The target was a plasmid stabilization system protein of the RelE/ParE family, from Coriobacteriales: MYKVEYLPLALRDVTEIVSYIAGDLQNPRAAEKLAQEFMAVGDGLQSMPYRRRVYQTIRPLAHEYRALRVENYLMFYWIDEDAQVVTVARVIYRGASIASKLAPVS

The starting design was a 76-residue minibinder: DAAEREPYSRRERRRARRLGRRITRDGSSRGIRSAIRRGRFSRAEKSELIIYAEMLASAGELSFAEYLRLVLALIQ

In silico complex, binder last:
């Protein structure tokens, strides 16, 4: 089984999404449901992280990203097989400019 | 690695750590969960507590599920 880690940016992504739905959309039930779905999908990465194919980009990225869909969002991660670690880097609305969100963050 | 860049400044992290330790007395994840359940927090305090929880989760001291439960408690 793999250890699943979350980058600070991924945690902030999820917080912003959940806060937006609960606050701006005034739908705390949908926010809670989505948060539970993020938890479940994240836990699933412990056992079957290669199940999703490599996410294709025009520009090379620092990591070989794969994506899991949760409702209208994508959880982007990469696998370090030698370390047995899966790193979730970003959680992005699937209608957004994915390439710009995955480009170098500095 | 650019994907691993910290979304908060060093100053923001120091403030968040200071608040989290003050509220929990020991900085533990159990302490922060208990304090959030009992307390009422201003908007600024909620933001700082979320940053502190993110720091704990990134360090492996708080699970992703525990982190999200704290976020849900703070935004409601």
């Amino acid at each position: 089984m793999y250890k699943v880690e979350y980058l600070p940016l991924a945690l902030r992504d999820v917080t912003e999404i959940v806060s937006y739905i609960a606050g701006d959309l005034q739908n705390p039930r949908a926010a809670e449901k989505l948060a539970q779905e993020f938890m479940a999908v994240g836990d699933g990465l412990q056992s079957m992280p290669y199940r999703r194919r490599v996410y294709q980009t025009i520009r090379p990225l620092a990591h070989e990203y794969r994506a899991l869909r949760v409702e209208n969002y994508l959880m982007f991660y990469w696998i370090d097989e030698d370390a047995q670690v899966v790193t979730v880097a970003r959680v992005i609305y699937r209608g957004a400019s994915i390439a710009s969100k995955l480009a170098p963050v500095s | 690695d650019a994907a691993e860049r910290e979304p908060y400044s060093r100053r923001e992290r120091r403030r968040a750590r200071r608040l989290g330790r003050r509220i929990t007395r020991d900085g533990s994840s159990r302490g922060i969960r208990s304090a959030i359940r009992r307390g009422r927090f201003s908007r600024a305090e909620k933001s700082e507590l979320i940053i502190y929880a993110e720091m704990l989760a990134s360090a492996g001291e708080l699970s992703f599920a525990e982190y999200l439960r704290l976020v849900l408690a703070l935004i409601q």

The site was a largely helical surface, with a hydrophobic patch formed by target Tyr6, Leu11, Val14, Val18, Ala35, Phe38 and Met39. The binder laid helix 4 across it, while helix 3 and the N-terminal loop met target Pro8 and Arg12. All structures here were computer models, and all outcomes were predictions rather than measurements. Residues below are the binder's unless marked as the target's.

Trial 1 made the swaps Ile50Leu/Glu54Trp/Tyr67Ile. Ile50 had grazed target Thr15, Glu54 had met target Leu11 and Arg12, and Tyr67 had rested on target Leu11 while hydrogen-bonding to target Thr15. Predicted affinity decreased. The binder shifted, and Trp54 hydrogen-bonded to the backbone of target Pro8, but Ile67 scarcely reached the surface, a loss that may have outweighed the gain.

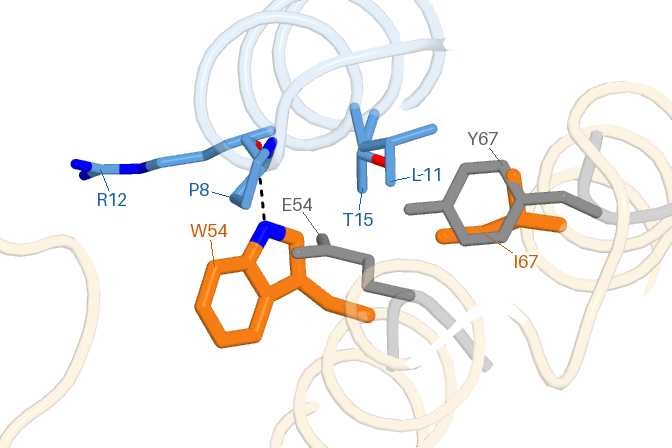
Glu54Trp and Tyr67Ile, with old side chains gray, new ones orange, and target Pro8, Leu11, Arg12 and Thr15 blue. Dashes in these pictures mark polar contacts in a single prediction; the text follows the consensus of the predictions, so the two can differ.

Trial 2 introduced Pro7Val/Leu68Glu. Pro7, in the loop, had touched target Pro8, Leu9 and Arg12; Leu68, on helix 4, had covered target Val14, Ala35 and Met39. The variant was predicted to bind far more weakly. It could not be placed reliably, plausibly because burying a carboxylate among hydrophobic residues strips away its water without supplying a partner.

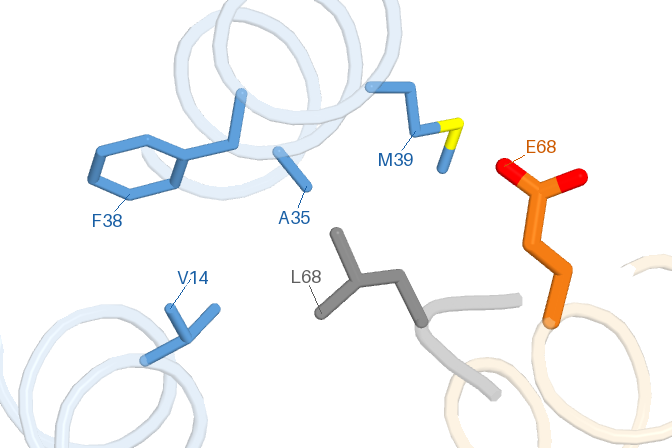
Leu68Glu, laid onto the earlier pose, near target Val14, Ala35, Phe38 and Met39.

Trial 3, Asp1Arg/Leu68Lys, changed the same leucine and a terminal residue with no lasting target contact. Predicted affinity decreased sharply. Again no dependable pose emerged, suggesting that the patch tolerated neither charge.

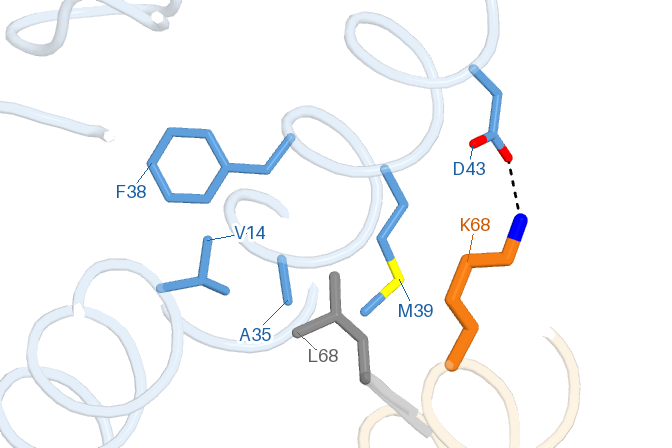
Leu68Lys near target Val14, Ala35, Phe38, Met39 and Asp43.

Trial 4 tested Arg5Lys/Glu54Met. Arg5 had touched target Ser106, and Glu54, on helix 3, had lain against target Leu11 and Arg12. The pair was predicted to strengthen binding and became the running best. Lys5 met target Val105, while Met54 kept the glutamate's partners and added target Pro8. A flexible, nonpolar chain may have suited those neighbors better, though neither swap was tested alone.

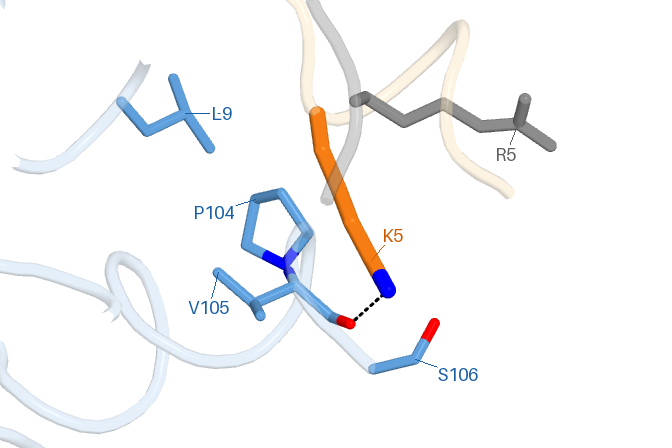
Arg5Lys beside target Leu9, Pro104, Val105 and Ser106.

Trial 5 brought Phe64Leu/Gln76Tyr. Phe64, on helix 4, had nestled among target Tyr6, Leu11, Val14, Phe38 and Met39, while Gln76 had brushed target Pro28. These swaps were expected to hurt badly. Tyr76 settled against target Pro28, but Leu64 retained only target Tyr6 and Met39, probably leaving the pocket underfilled.

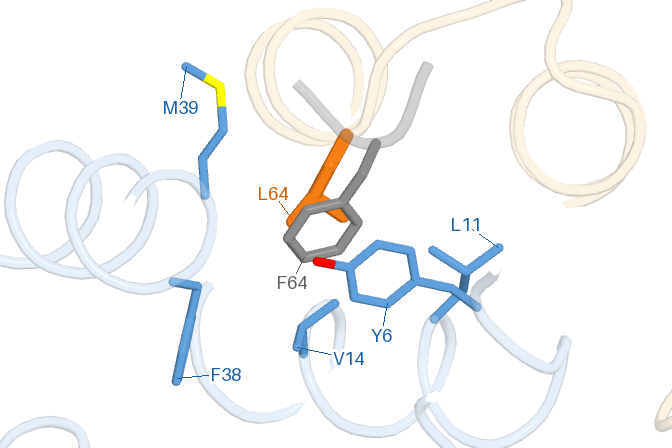
Phe64Leu among target Tyr6, Leu11, Val14, Phe38 and Met39.

Trial 6, Lys5Arg/Phe64Leu, replaced that ring again, along with the lysine beside target Val105. Binding was predicted to weaken relative to the running best. Arg5 reached target Leu7 and Trp78 and hydrogen-bonded to target His63 and the backbone of target Ser106, but Leu64 held only target Tyr6 and Phe38. Extra loop contacts apparently could not make up for the ring.

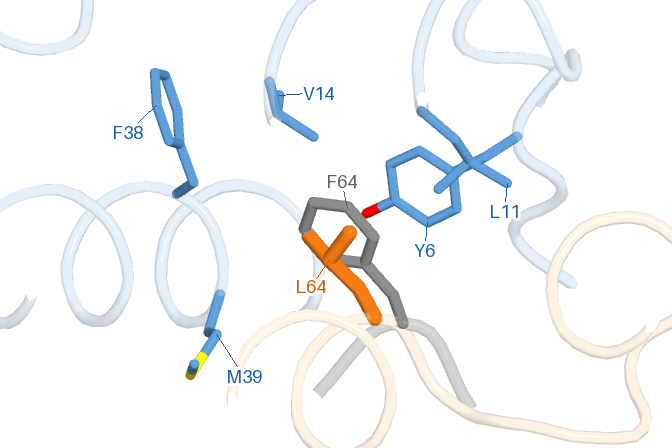
Phe64Leu with target Tyr6, Leu11, Val14, Phe38 and Met39.

Trial 7 combined Ala65Leu/Tyr67Ile. Ala65 had touched target Met39, and Tyr67 had spanned target Leu11 and Thr15. Predicted affinity decreased greatly. Leu65 found no new partner, Ile67 only skimmed target Thr15, and Leu68 and Ile75 lost target Ala35 and Val18, respectively. Helix 4 seemed to sit less well.

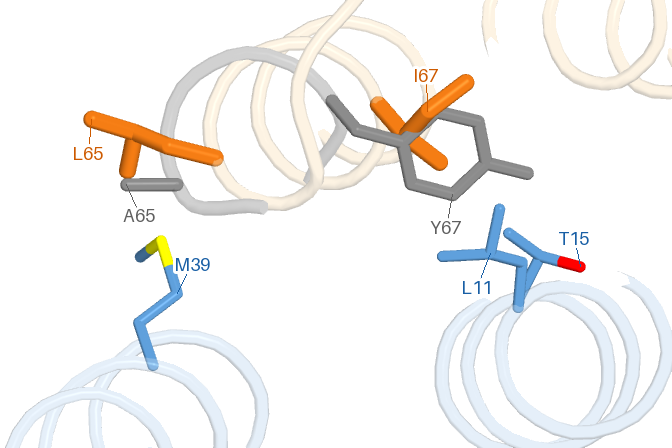
Tyr67Ile and Ala65Leu near target Leu11, Thr15 and Met39.

Trial 8 made Ser58Glu/Ile75Leu. Ser58 had grazed target Tyr6, Pro8 and Leu11; Ile75 had rested on target Val18 and Ala22. Predicted affinity was essentially unchanged, and the running best stayed. Glu58 met target Pro8, and Leu75 met target Val18 and Ser19, suggesting some latitude at these edges.

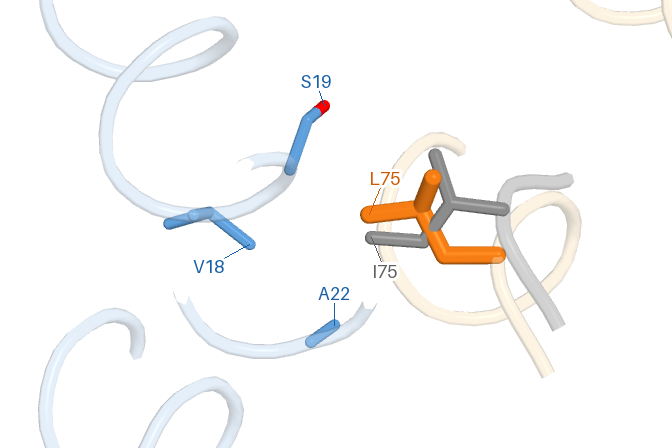
Ile75Leu beside target Val18, Ser19 and Ala22.

Trial 9, Phe64Tyr/Leu72Met, altered the ring in the pocket and a leucine lying on target Glu32 and Ala35. The design was predicted to bind much more weakly. Met72 added target Val18 and Ala31, but Tyr64 lost target Val14, and the binder's loop lost contacts with target Pro8 and Arg12. The nonpolar pocket may have accommodated a hydroxyl poorly.

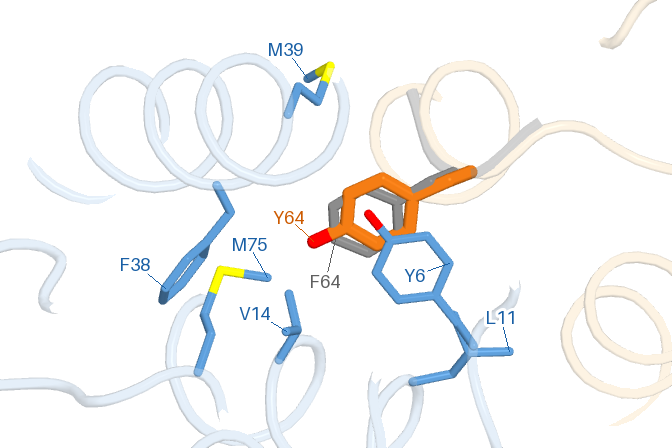
Phe64Tyr among target Tyr6, Leu11, Val14, Phe38 and Met39.

Trial 10 introduced Ala44Gln/Ala57Val/Tyr67Phe. Ala44 had made no stable target contact, Ala57 had brushed target Leu11, and Tyr67 had engaged target Leu11 and Thr15. Predicted affinity increased, and all three swaps entered the running best. Gln44 stayed off the interface, while Val57 and Phe67 both pressed against target Leu11. Better nonpolar cover of that leucine was a plausible cause, and the tyrosine's hydrogen bond appeared dispensable in this combination.

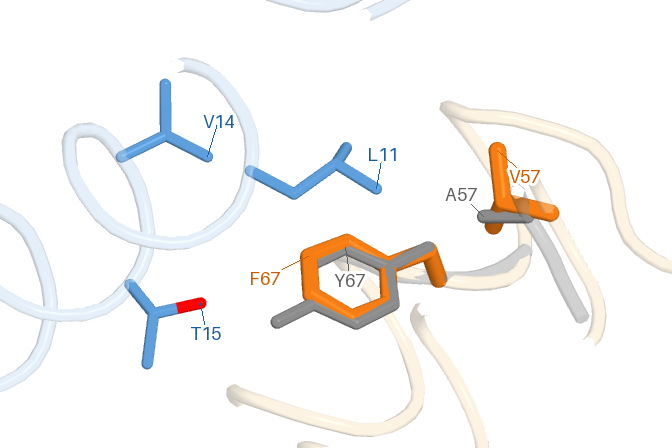
Tyr67Phe and Ala57Val near target Leu11, Val14 and Thr15.

Trial 11 tested Lys5Leu/Ala65Arg/Leu72Arg. In the running best, Lys5 skimmed target Pro8, Leu9 and Ser106, Ala65 touched target Met39, and Leu72 covered target Val18, Glu32 and Ala35. The swaps were expected to hurt. Leu5 met target Leu7, and Arg65 and Arg72 formed salt bridges with target Asp43 and Glu32, respectively. However, Arg72 gave up target Val18 and Ala35, and surface ion pairs, which compete with water, may not have repaid that packing.

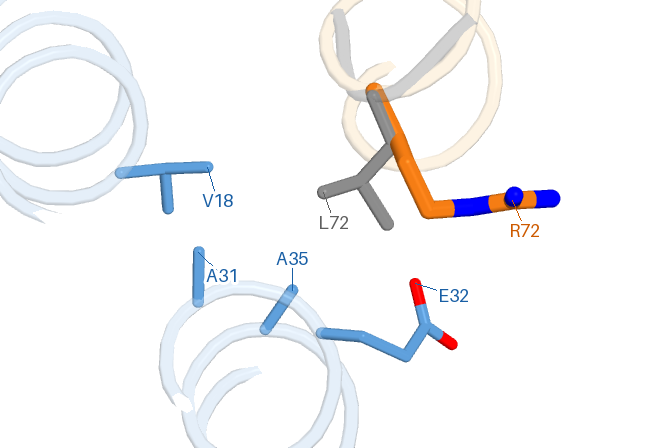
Leu72Arg beside target Val18, Ala31, Glu32 and Ala35.

Trial 12 brought Pro7Glu/Phe67Ala/Leu72Ile. Pro7 had lain on target Pro8, Leu9 and Arg12, Phe67 on target Leu11, and Leu72 on target Val18, Glu32 and Ala35. A large decrease in predicted affinity followed. Glu7 kept the proline's partners and added hydrogen bonds, but Ala67 lost steady contact, Ile72 lost target Val18, and Phe64 lost target Phe38. Thinner packing along helix 4 was the likely cost.

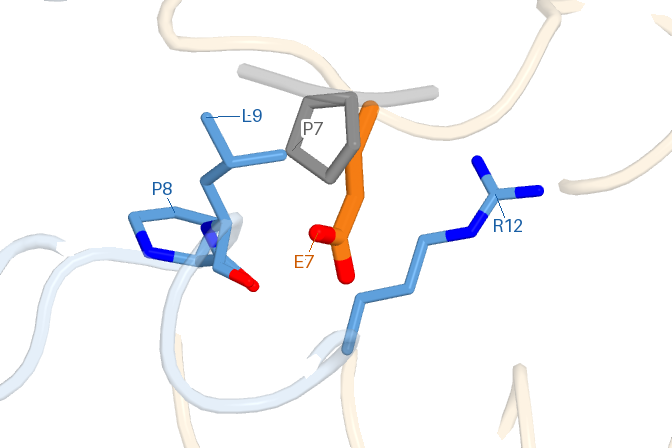
Pro7Glu near target Pro8, Leu9 and Arg12.

Trial 13 changed loop residues with Glu4Ala/Glu6Leu/Arg25Gly. Glu4 had touched target Pro104, Glu6 had grazed target Pro8, and Arg25 had lacked a steady target partner. Predicted binding held level, so the swaps were dropped. Ala4 left the target as Leu6 settled on target Pro8, perhaps an even trade.

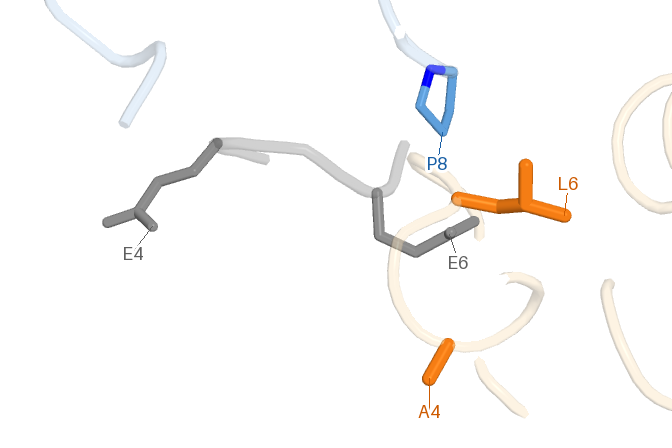
Glu4Ala and Glu6Leu near target Pro8, with the old binder laid onto the new pose.

Trial 14, Glu4Ala/Glu6Met/Arg21Glu, revisited those glutamates and changed a helix 1 arginine outside the interface. It was expected to make little difference and was not kept. Met6 lay against target Pro8 and Ala4 brushed it, again suggesting little to gain there.

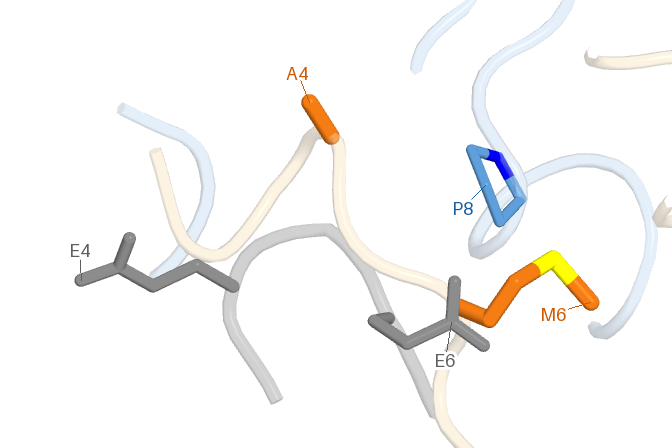
Glu4Ala and Glu6Met near target Pro8, with the old binder laid onto the new pose.

Trial 15 combined Lys5Tyr/Ala65Ile/Leu68Ser. Lys5 had skimmed target Pro8, Leu9 and Ser106, Ala65 had met target Met39, and Leu68 had covered target Val14, Ala35 and Met39. Binding was predicted to weaken greatly. Tyr5 reached target Leu7, His63 and Trp78 and hydrogen-bonded to target Tyr65, and Ile65 kept target Met39. Ser68, however, only grazed target Ala35, suggesting that losing the leucine was costly even without adding a charge.

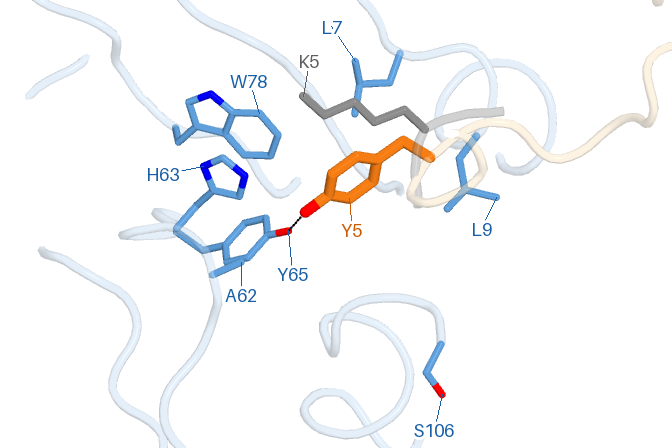
Lys5Tyr near target Leu7, His63, Tyr65 and Trp78.

Trial 16 made Ile32Leu/Arg38Tyr in helix 2, where neither residue had steadily touched the target. The variant was predicted to bind more tightly and became the running best. Both new residues also stayed off the interface, so the contacts did not explain the gain.

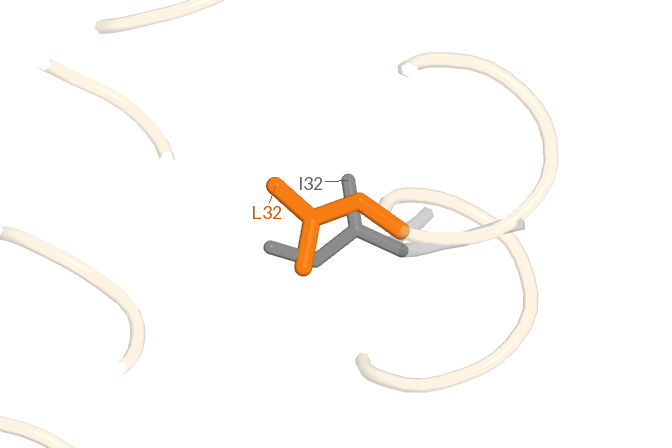
Ile32Leu, with no target residue close enough to draw.

The best design overall carried Arg5Lys/Ile32Leu/Arg38Tyr/Ala44Gln/Glu54Met/Ala57Val/Tyr67Phe. Its interface was modeled with confidence, and its predicted affinity was far above that of the start.

Its sequence was: DAAEKEPYSRRERRRARRLGRRITRDGSSRGLRSAIRYGRFSRQEKSELIIYAMMLVSAGELSFAEFLRLVLALIQ

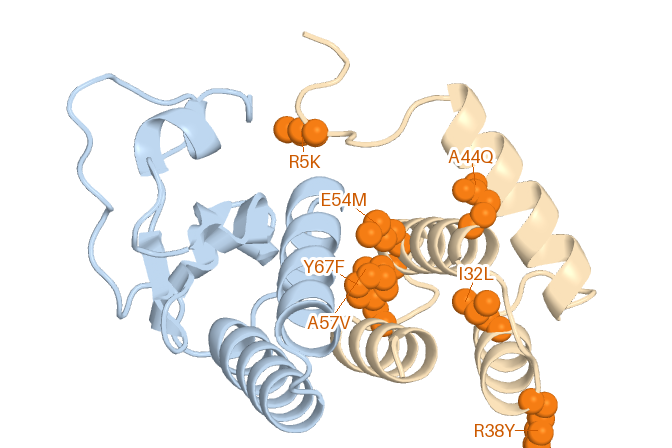
The final complex, with the target pale blue, the binder pale orange and side chains differing from the start as orange spheres.

The predictions favored a continuous hydrophobic face on helix 4: phenylalanine at 64 in the pocket around target Phe38, leucine at 68 over target Val14, Ala35 and Met39, and an aromatic ring at 67 against target Leu11. Leu72 and either isoleucine or leucine at 75 extended that face to target Val18. Beside it, nonpolar Met54 and Val57 helped enclose target Leu11, and Pro7 lay against target Pro8, Leu9 and Arg12. Because swaps came in groups, these preferences remained inferences. The predictions argued against charged or small polar residues at 68, leucine or tyrosine at 64, removing the ring at 67, and trading hydrophobic packing for peripheral hydrogen bonds or salt bridges.